# Engineering a nanobody against a CheY-like protein

The target is a CheY-like chemotaxis protein from Mangrovibacterium.

Target sequence: MIVVDSLKILIAEDVESNFLYLNAVLSKIKAEIVWAKNGREAVELFKKHENFDLILMDLQMPEMNGYEATRLIKSINPNIRIIAQTAFAMAEDRAKALEAGCDEYLAKPIRSKDLLNLVEKFMHV

Starting nanobody, numbered sequentially along the chain: QVQLVESGGGSVQAGGSLRLSCAASGKEVTIRLLGWFRQAPGKEREGVAALLPVQDITYYADSVKGRFTVSLDNAKNTVYLQMNSLKPEDTALYYCAAGSSLLRPPLSESNYDYWGQGTQVTVSA

Folding the sequences together gives this model.
């Protein structure tokens, strides 16, 4: 028999106020939100067999930065879509994000319309 | 193992209607995406309709848009495809499918882990 479940988004963000903002914006999508407070926690939550449909990854986090976390997660599932969040929008920073396997990125401060448009594109909602 | 069993196929004149059913039984599985696919003789299997049950969002191939409706009766664990204004080109073997993640567009076969064996729909001119 089948049990229906919500789409699930992993948000890797070490700053609580940033997480709360992203969570509020994304509440409109009816997706389940899981918060990882650093890169190591993001990898651990991804491995716990949680079935994530999308990841929002802050590239600058303590413990394990978002580049390292992205590489590890993509090595486990290369098909997972990862949107990078970055305060640094230089060409070199974009190249590093793409090299790590990010599918898109958003420069901080993140505007709600830009986030929703990109999430809707990747989750087809 | 979860089992998906289609029924409701048959022969109908052009302009007629059919309702396909897909009963889910057996081992419990968690899903986020339900779909209907079809394969006409000599052609590759194609996506026809998809449903995101929690989001209550549907997708349809352009060739069936406005004529076909996908739905879920969660209490009966049964997926439906209502097919109206049938045309000879709708003749195909129709498959029910379920997916546990949405990593590709909803009508992409790669999203779907569980498949029925199909029910034949034949539409005469």
């Amino acid at each position: 028999m089948i049990v229906v479940d919500s789409l699930k988004i992993l948000i890797a963000e070490d700053v609580e106020s940033n997480f709360l903002y992203l969570n509020a914006v994304l509440s409109k999508i009816k997706a389940e939100i899981v918060w990882a407070k650093n890169g190591r926690e993001a990898v651990e939550l991804f491995k716990k067999h949680e079935n994530f449909d999308l990841i929002l990854m802050d590239l600058q986090m303590p413990e394990m930065n978002g580049y390292e976390a992205t590489r590890l997660i993509k090595s486990i599932n290369p098909n997972i879509r990862i949107i990078a969040q970055t305060a640094f929008a230089m060409a070199e920073d974009r190249a590093k994000a793409l090299e790590a396997g990010c599918d898109e990125y958003l420069a901080k401060p993140i505007r709600s319309k830009d986030l929703l448009n990109l999430v809707e594109k990747f989750m087809h909602v | 193992q979860v089992q998906l069993v289609e029924s409701g196929g048959g022969s109908v004149q052009a302009g007629g209607s059919l309702r396909l059913s897909c009963a889910a039984s057996g081992k419990e599985v968690t899903i986020r995406l339900l779909g209907w696919f079809r394969q006409a003789p000599g052609k590759e299997r194609e996506g026809v309709a998809a449903l995101l049950p929690v989001q209550d969002i549907t997708y349809y191939a352009d060739s069936v848009k406005g004529r076909f409706t996908v739905s879920l009766d969660n209490a009966k664990n049964t997926v439906y495809l209502q097919m109206n204004s049938l045309k000879p080109e709708d003749t195909a073997l129709y498959y029910c499918a379920a997916g546990s993640s949405l990593l590709r567009p909803p009508l992409s076969e790669s999203n779907y882990d569980y498949w029925g064996q199909g029910t034949q729909v034949t539409v005469s001119a």

Every structure and binding effect described here is a computational prediction, not a measurement.

## Round 1

The binder's Ile31, in CDR1, is mutated to Val. The isoleucine rests against target Ile2 and Val4, and its backbone hydrogen-bonds to those of target Val3 and Asp5. With this mutation, the complex is predicted to be more stable, and the variant becomes the parent, the design on which further mutations are made.

Val31 loses only the Val4 contact, while binder Arg32 now touches target Lys8 and binder Gln55 hydrogen-bonds to target Ser6. The smaller side chain may let neighbouring residues settle closer.

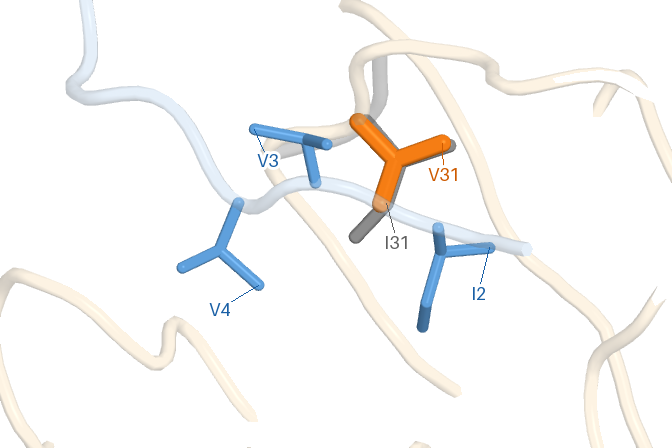
Ile31 to Val, with the old side chain gray, the new one orange, and target Ile2, Val3 and Val4 blue. Throughout, dashed lines are the polar contacts of just the one model drawn; some don't hold up in repeat predictions, and the text doesn't count them.

## Round 2

Arg32 to Lys in CDR1 is paired with Pro106 to Leu in CDR3. The arginine forms salt bridges with target Asp5 and Asp53 but lies near the like-charged Lys8; the proline touches target His124. Modelled in complex, the variant appears to bind more strongly, and it becomes the parent.

Lys32 keeps the Asp53 bridge and avoids Lys8, possibly easing repulsion. Leu106 lies against target Met123 and forms a backbone hydrogen bond with it. This round cannot separate the two effects.

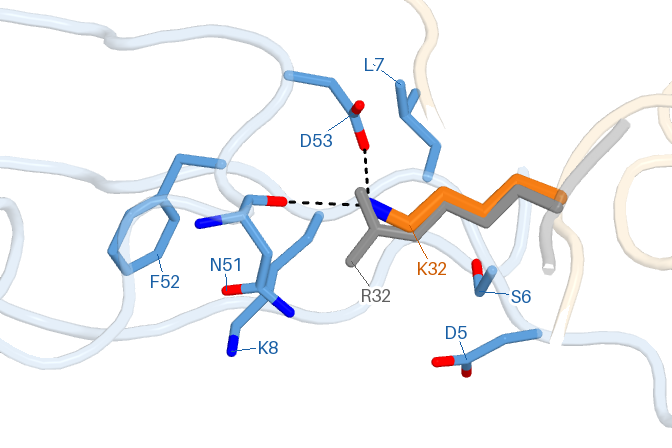
Arg32 to Lys, with target Asp5, Lys8, Asn51 and Asp53.

## Round 3

Glu28, a CDR1 residue touching target Val3, becomes Pro. Against the parent, the variant ties on predicted affinity and is not kept.

Pro28 touches target Met1 instead, and binder Lys27 loses its backbone bond to Met1. Gain and loss may cancel.

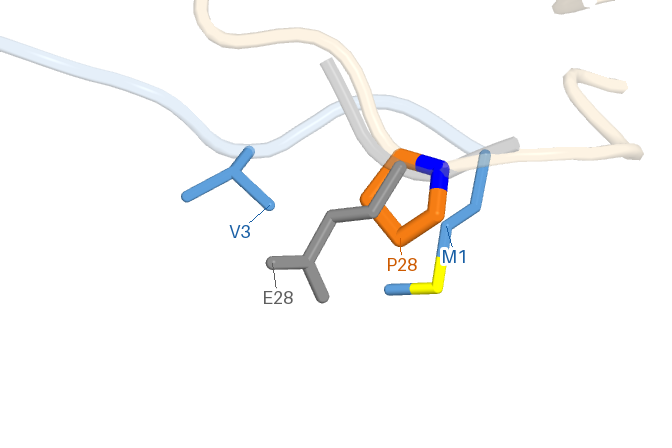
Glu28 to Pro, with target Met1 and Val3.

## Round 4

Val31 to Leu accompanies Leu103 to Tyr in CDR3. The valine contacts target Ile2, and the leucine target Asp53 and Ile80. If both are introduced, the prediction is severely impaired binding, so the parent stays.

The variant cannot be placed reliably on the target. Both side chains grow, so crowding is plausible, but there are no contacts to confirm it.

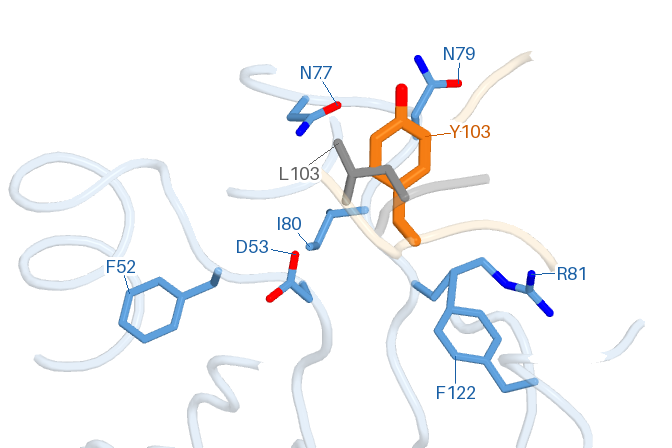
Leu103 to Tyr, with target Asp53, Asn79, Ile80 and Arg81.

## Round 5

CDR1 receives Gly26 to Asn and Val29 to Lys. Both original residues hydrogen-bond to the backbone of target Met1, and the valine also pairs with target Val3 and touches Ile2. Assuming the binder acquires both, the complex is expected to be less stable, and neither is kept.

Asn26 adds contacts, but Lys29 only grazes Val3, and binder Ser25 and Lys27 lose their bonds to Met1. A charge in place of a strand-favoring valine may loosen the backbone pairing.

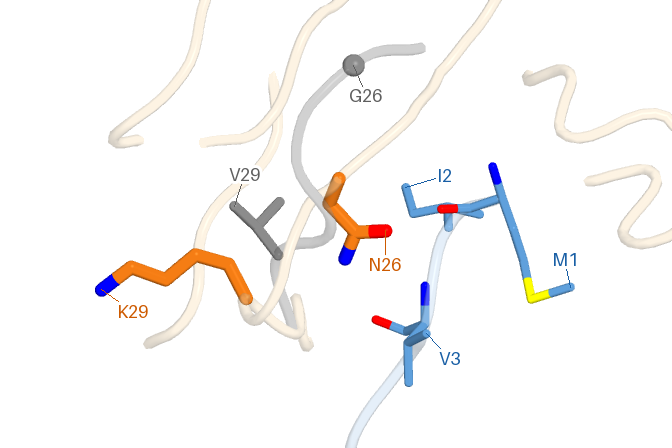
Gly26 to Asn and Val29 to Lys beside target Met1, Ile2 and Val3, with the old binder laid onto the new pose.

## Round 6

Leu106, the partner of target Met123, reverts to Pro. The modelled variant seems a weaker binder, so leucine stays.

Pro106 returns to target His124, and the backbone bond to Met123 disappears. Proline has no amide hydrogen to donate, which probably explains part of the loss. This single mutation shows that Leu106 contributes in its own right.

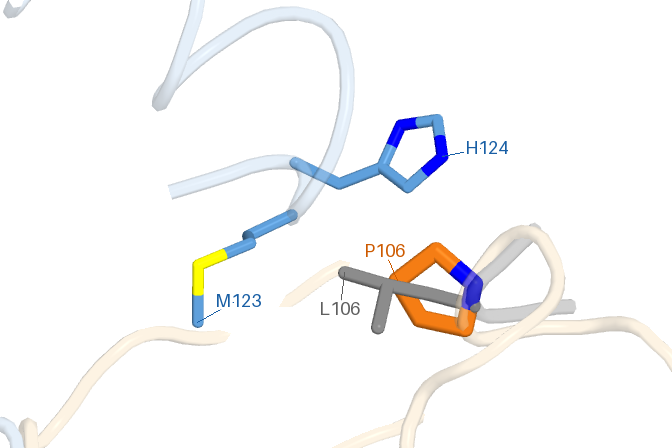
Leu106 to Pro, with target Met123 and His124.

## Round 7

Val31 to Ile is combined with Val54 to Gly in CDR2. Val31 touches target Ile2, while Val54 sits against target Val4, Asp5, Ser6 and Lys30. The variant loses to the parent on predicted affinity and is dropped.

Ile31 keeps the valine's contacts, but Gly54, lacking a side chain, scarcely reaches its patch. Lost packing is a likely cost, and round 1 suggests that isoleucine adds another.

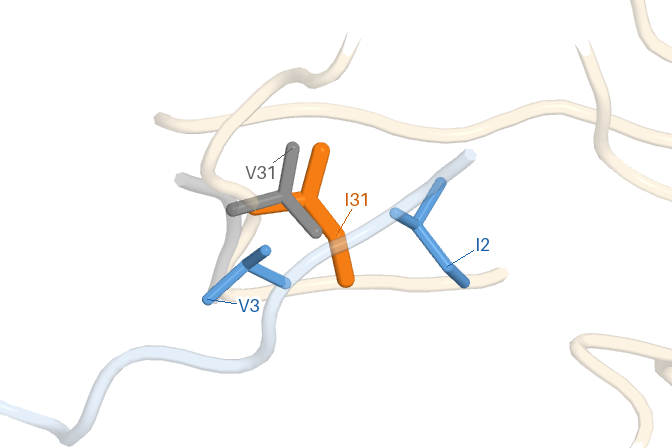
Val31 to Ile, with target Ile2 and Val3.

## Round 8

Glu28 to Asn and Leu106 to Glu replace residues touching target Val3 and Met123, respectively. With both introduced, the computed verdict is a large impairment, and the parent stands.

No dependable binding geometry emerges. A carboxylate may be a poor neighbour for the nonpolar methionine, though neither mutation is tested alone.

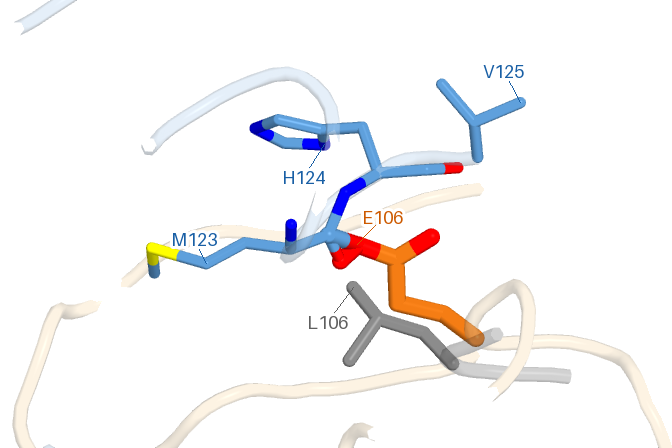
Leu106 to Glu, with target Met123, His124 and Val125.

## Round 9

Glu28 to Tyr is paired with Val54 to Leu. The glutamate touches target Val3, and the valine target Val4, Asp5, Ser6 and Lys30. Given these mutations, the complex is predicted to be far less stable, and both are discarded.

Tyr28 adds target Met1, Leu54 loses Lys30, and binder Leu102 loses its backbone hydrogen bond to target Asp53. Extra bulk may shift the binder, but these modest changes hardly explain so large a drop.

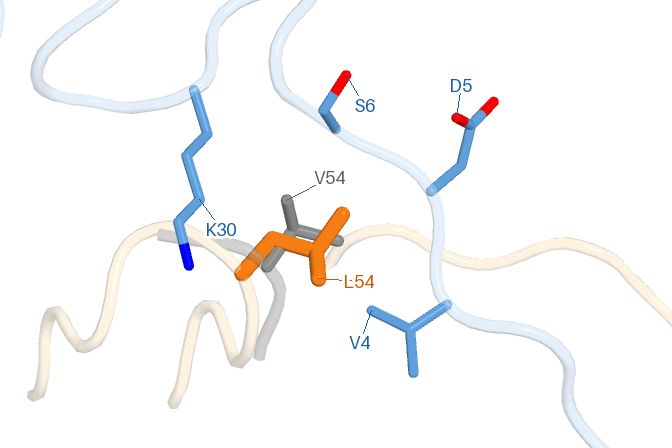
Val54 to Leu, with target Val4, Asp5, Ser6 and Lys30.

## Round 10

Val31 to Phe and Leu106 to Tyr put aromatic rings at positions facing target Ile2 and Met123, respectively. In the model, the variant looks a much weaker binder, so the parent remains.

Its position on the target is uncertain. Both sites make backbone hydrogen bonds in the parent, and such close approaches may leave little room for rings.

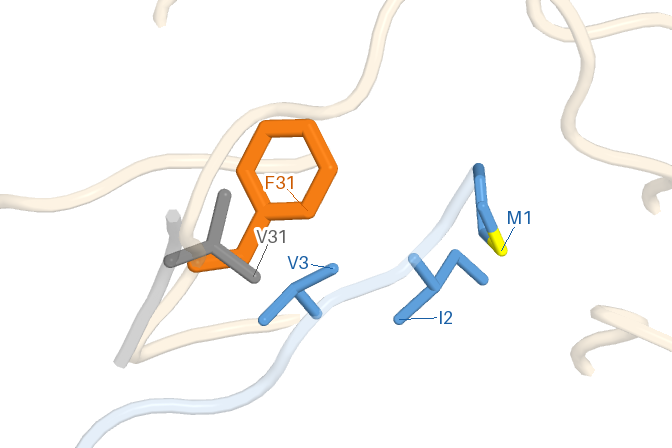
Val31 to Phe, with target Met1, Ile2 and Val3.

## Round 11

Tyr59 to Pro in CDR2 accompanies Arg104 to Leu in CDR3. The tyrosine leans on target His124, while the arginine just brushes target Asn79. Against the parent, the variant loses on computed affinity and is set aside.

Neither new residue holds a lasting contact, and binder Leu106 loses its backbone bond to target Met123. Removing the ring may loosen the hold on the target's C-terminal end.

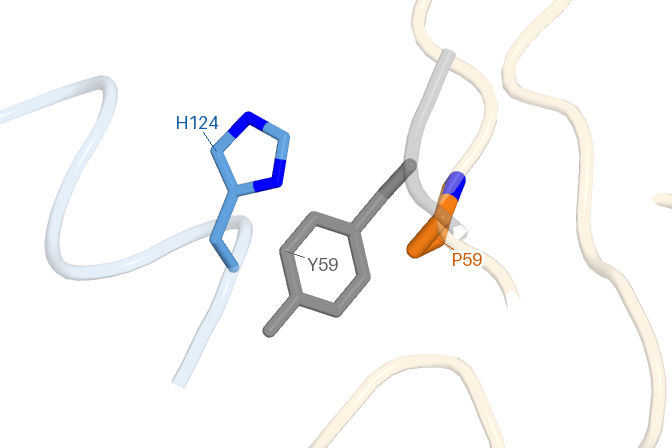
Tyr59 to Pro, with target His124.

## Round 12

Gln55 to Leu in CDR2 is tried with Arg104 to Leu. The glutamine hydrogen-bonds to target Ser6 and the backbones of target Ile29 and Lys30; the arginine lightly touches target Asn79. If both are introduced, binding is predicted to suffer greatly, so neither is retained.

The model yields no trustworthy complex. Leucine's side chain cannot make glutamine's hydrogen bonds, a plausible but unisolated cause.

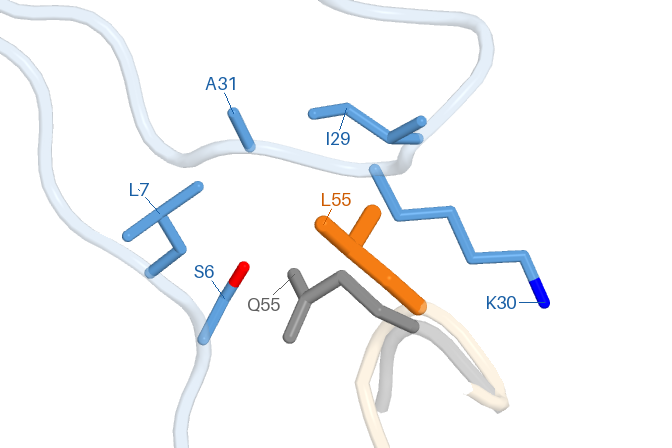
Gln55 to Leu beside target Ser6, Leu7, Ile29 and Lys30, with the variant laid onto the parent's pose.

## Round 13

CDR3 receives Ser101 to Leu and Pro105 to Trp. The serine hardly reaches target Asp53, and the proline lies against target His124 and Val125. Assuming the binder acquires both, the complex is expected to be more stable, and this variant becomes the parent.

Leu101 meets target Asn51, Trp105 keeps the proline's partners, and binder Leu52 and Gln55 gain contact with target Leu7. The larger side chains probably bury more surface, although their separate shares are unknown.

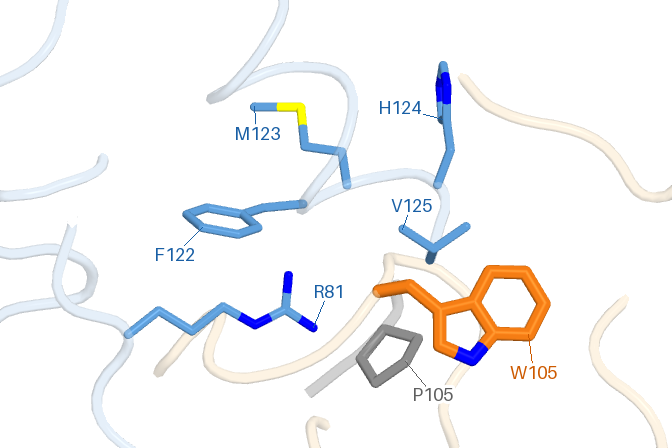
Pro105 to Trp, with target Arg81, Phe122, His124 and Val125.

## Round 14

Arg104 becomes Glu. In the current parent, the arginine lies against target Asn79 and hydrogen-bonds to its side chain and backbone, close to the like-charged target Arg81. Modelled with the target, the variant appears to bind far more weakly and is dropped.

Glu104 only skims target Arg81 and Phe122, forming no salt bridge, and binder Leu103 loses target Ile80. Contact around Asn79 seems to matter more than relieving the charge repulsion.

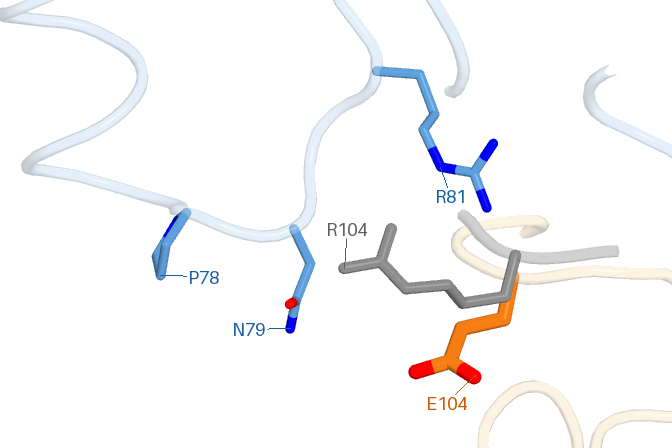
Arg104 to Glu, with target Pro78, Asn79 and Arg81.

## Round 15

Thr30 to Tyr in CDR1 is paired with Leu103 to Ser. The threonine touches target Asp5, and the leucine target Asn79 and Ile80. The variant loses heavily on predicted affinity, leaving the parent in place.

Tyr30 shifts to target Val3. Ser103 preserves a backbone hydrogen bond to target Arg81 but loses the leucine's packing, suggesting that this bond cannot make up for missing nonpolar bulk. Tyr30 may share the blame.

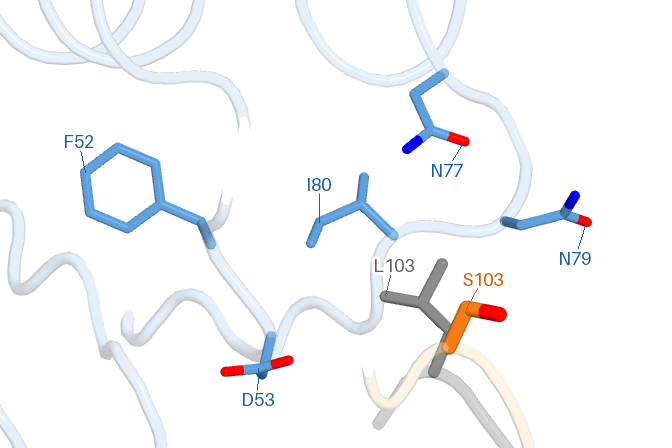
Leu103 to Ser, with target Asp53, Asn79 and Ile80.

## Round 16

Glu28 to Pro, Ser100 to Arg and Arg104 to Phe are made together. The glutamate touches target Val3, the CDR3 serine has no steady partner, and Arg104 bonds to target Asn79. With all three introduced, the predicted verdict is improved binding, and the variant becomes the parent.

Pro28 repeats the exchange that was neutral in round 3, Arg100 makes no lasting contact, and Phe104 rests on Asn79. Keeping that contact without a positive charge near target Arg81 may help, but no variant isolates the effect.

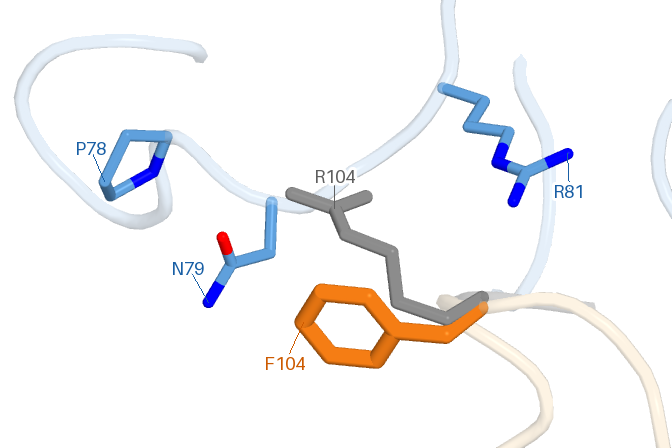
Arg104 to Phe, with target Pro78, Asn79 and Arg81.

## Round 17

Pro28 to Ala and Val31 to Leu alter residues touching target Met1 and Ile2, respectively. With both, the complex is computed to be much less stable, and the parent is kept.

Ala28 makes only glancing contact. Leu31 retains the valine's interactions, but binder Ala24 and Ser25 lose contacts with Met1, and binder Leu34 loses Ile2. A more flexible loop and a bulkier residue 31 may unseat the target's N-terminus.

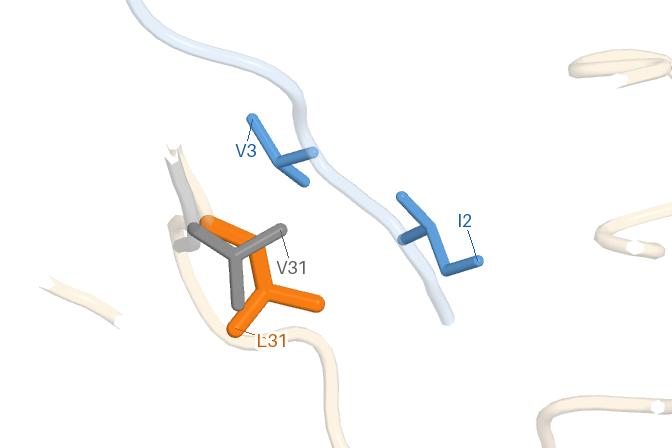
Val31 to Leu, with target Ile2 and Val3.

## Round 18

Val31 to Phe, Tyr59 to Gly and Leu102 to Phe span all three CDRs. The valine touches target Ile2, the tyrosine target His124, and the leucine target Leu7 and Met123. The modelled variant seems a weaker binder and is not kept.

Phe102 preserves the leucine's contacts, but Phe31 loses Ile2 and Gly59 loses His124. Backbone pairing with target Met1 also frays, so the cost probably arises at positions 31 and 59.

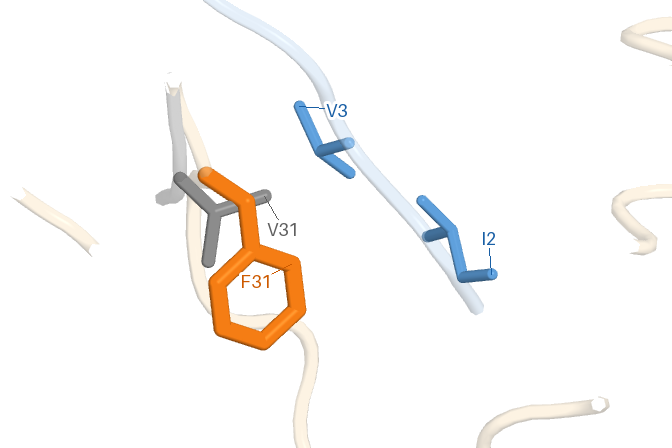
Val31 to Phe, with target Ile2 and Val3.

## What the target wants from a binder

The best design comes from round 16 and is predicted to bind far better than the starting nanobody, with a confidently modelled interface. It carries Glu28 to Pro, Ile31 to Val, Arg32 to Lys, Ser100 to Arg, Ser101 to Leu, Arg104 to Phe, Pro105 to Trp and Pro106 to Leu.

Final sequence: QVQLVESGGGSVQAGGSLRLSCAASGKPVTVKLLGWFRQAPGKEREGVAALLPVQDITYYADSVKGRFTVSLDNAKNTVYLQMNSLKPEDTALYYCAAGRLLLFWLLSESNYDYWGQGTQVTVSA

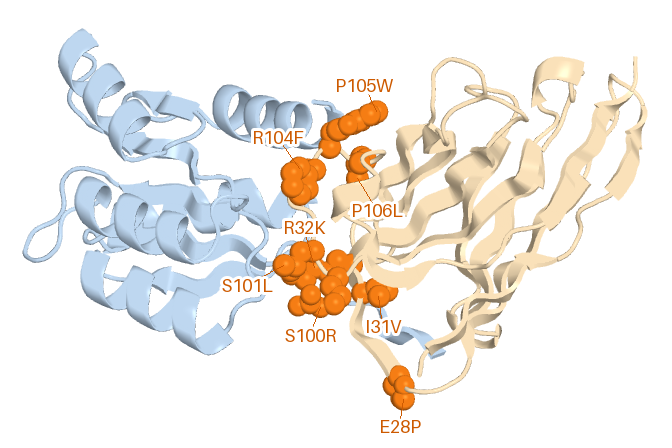
The final complex, with the target pale blue, the binder pale orange and side chains that differ from the start as orange spheres.

The predictions favor a CDR1 that pairs backbone to backbone with the target's N-terminal strand, using compact, beta-branched valines at binder positions 29 and 31. Beside them, Lys32 supplies a positive charge for target Asp53. In CDR2, they favor a small hydrophobic Val54, a hydrogen-bonding Gln55 and the ring of Tyr59 against target His124.

In CDR3, the preference is for nonpolar side chains: leucines at 101 to 103, Phe104 against target Asn79, Trp105 against the target's C-terminus, and Leu106 with its backbone bonded to target Met123.

Single mutations argue against Ile at binder position 31, Glu at 104 and Pro at 106. Combined mutations add less certain warnings against Leu or Phe at 31, charges at 29 or 106, Ser or Tyr at 103, and replacing Val54, Gln55 or Tyr59.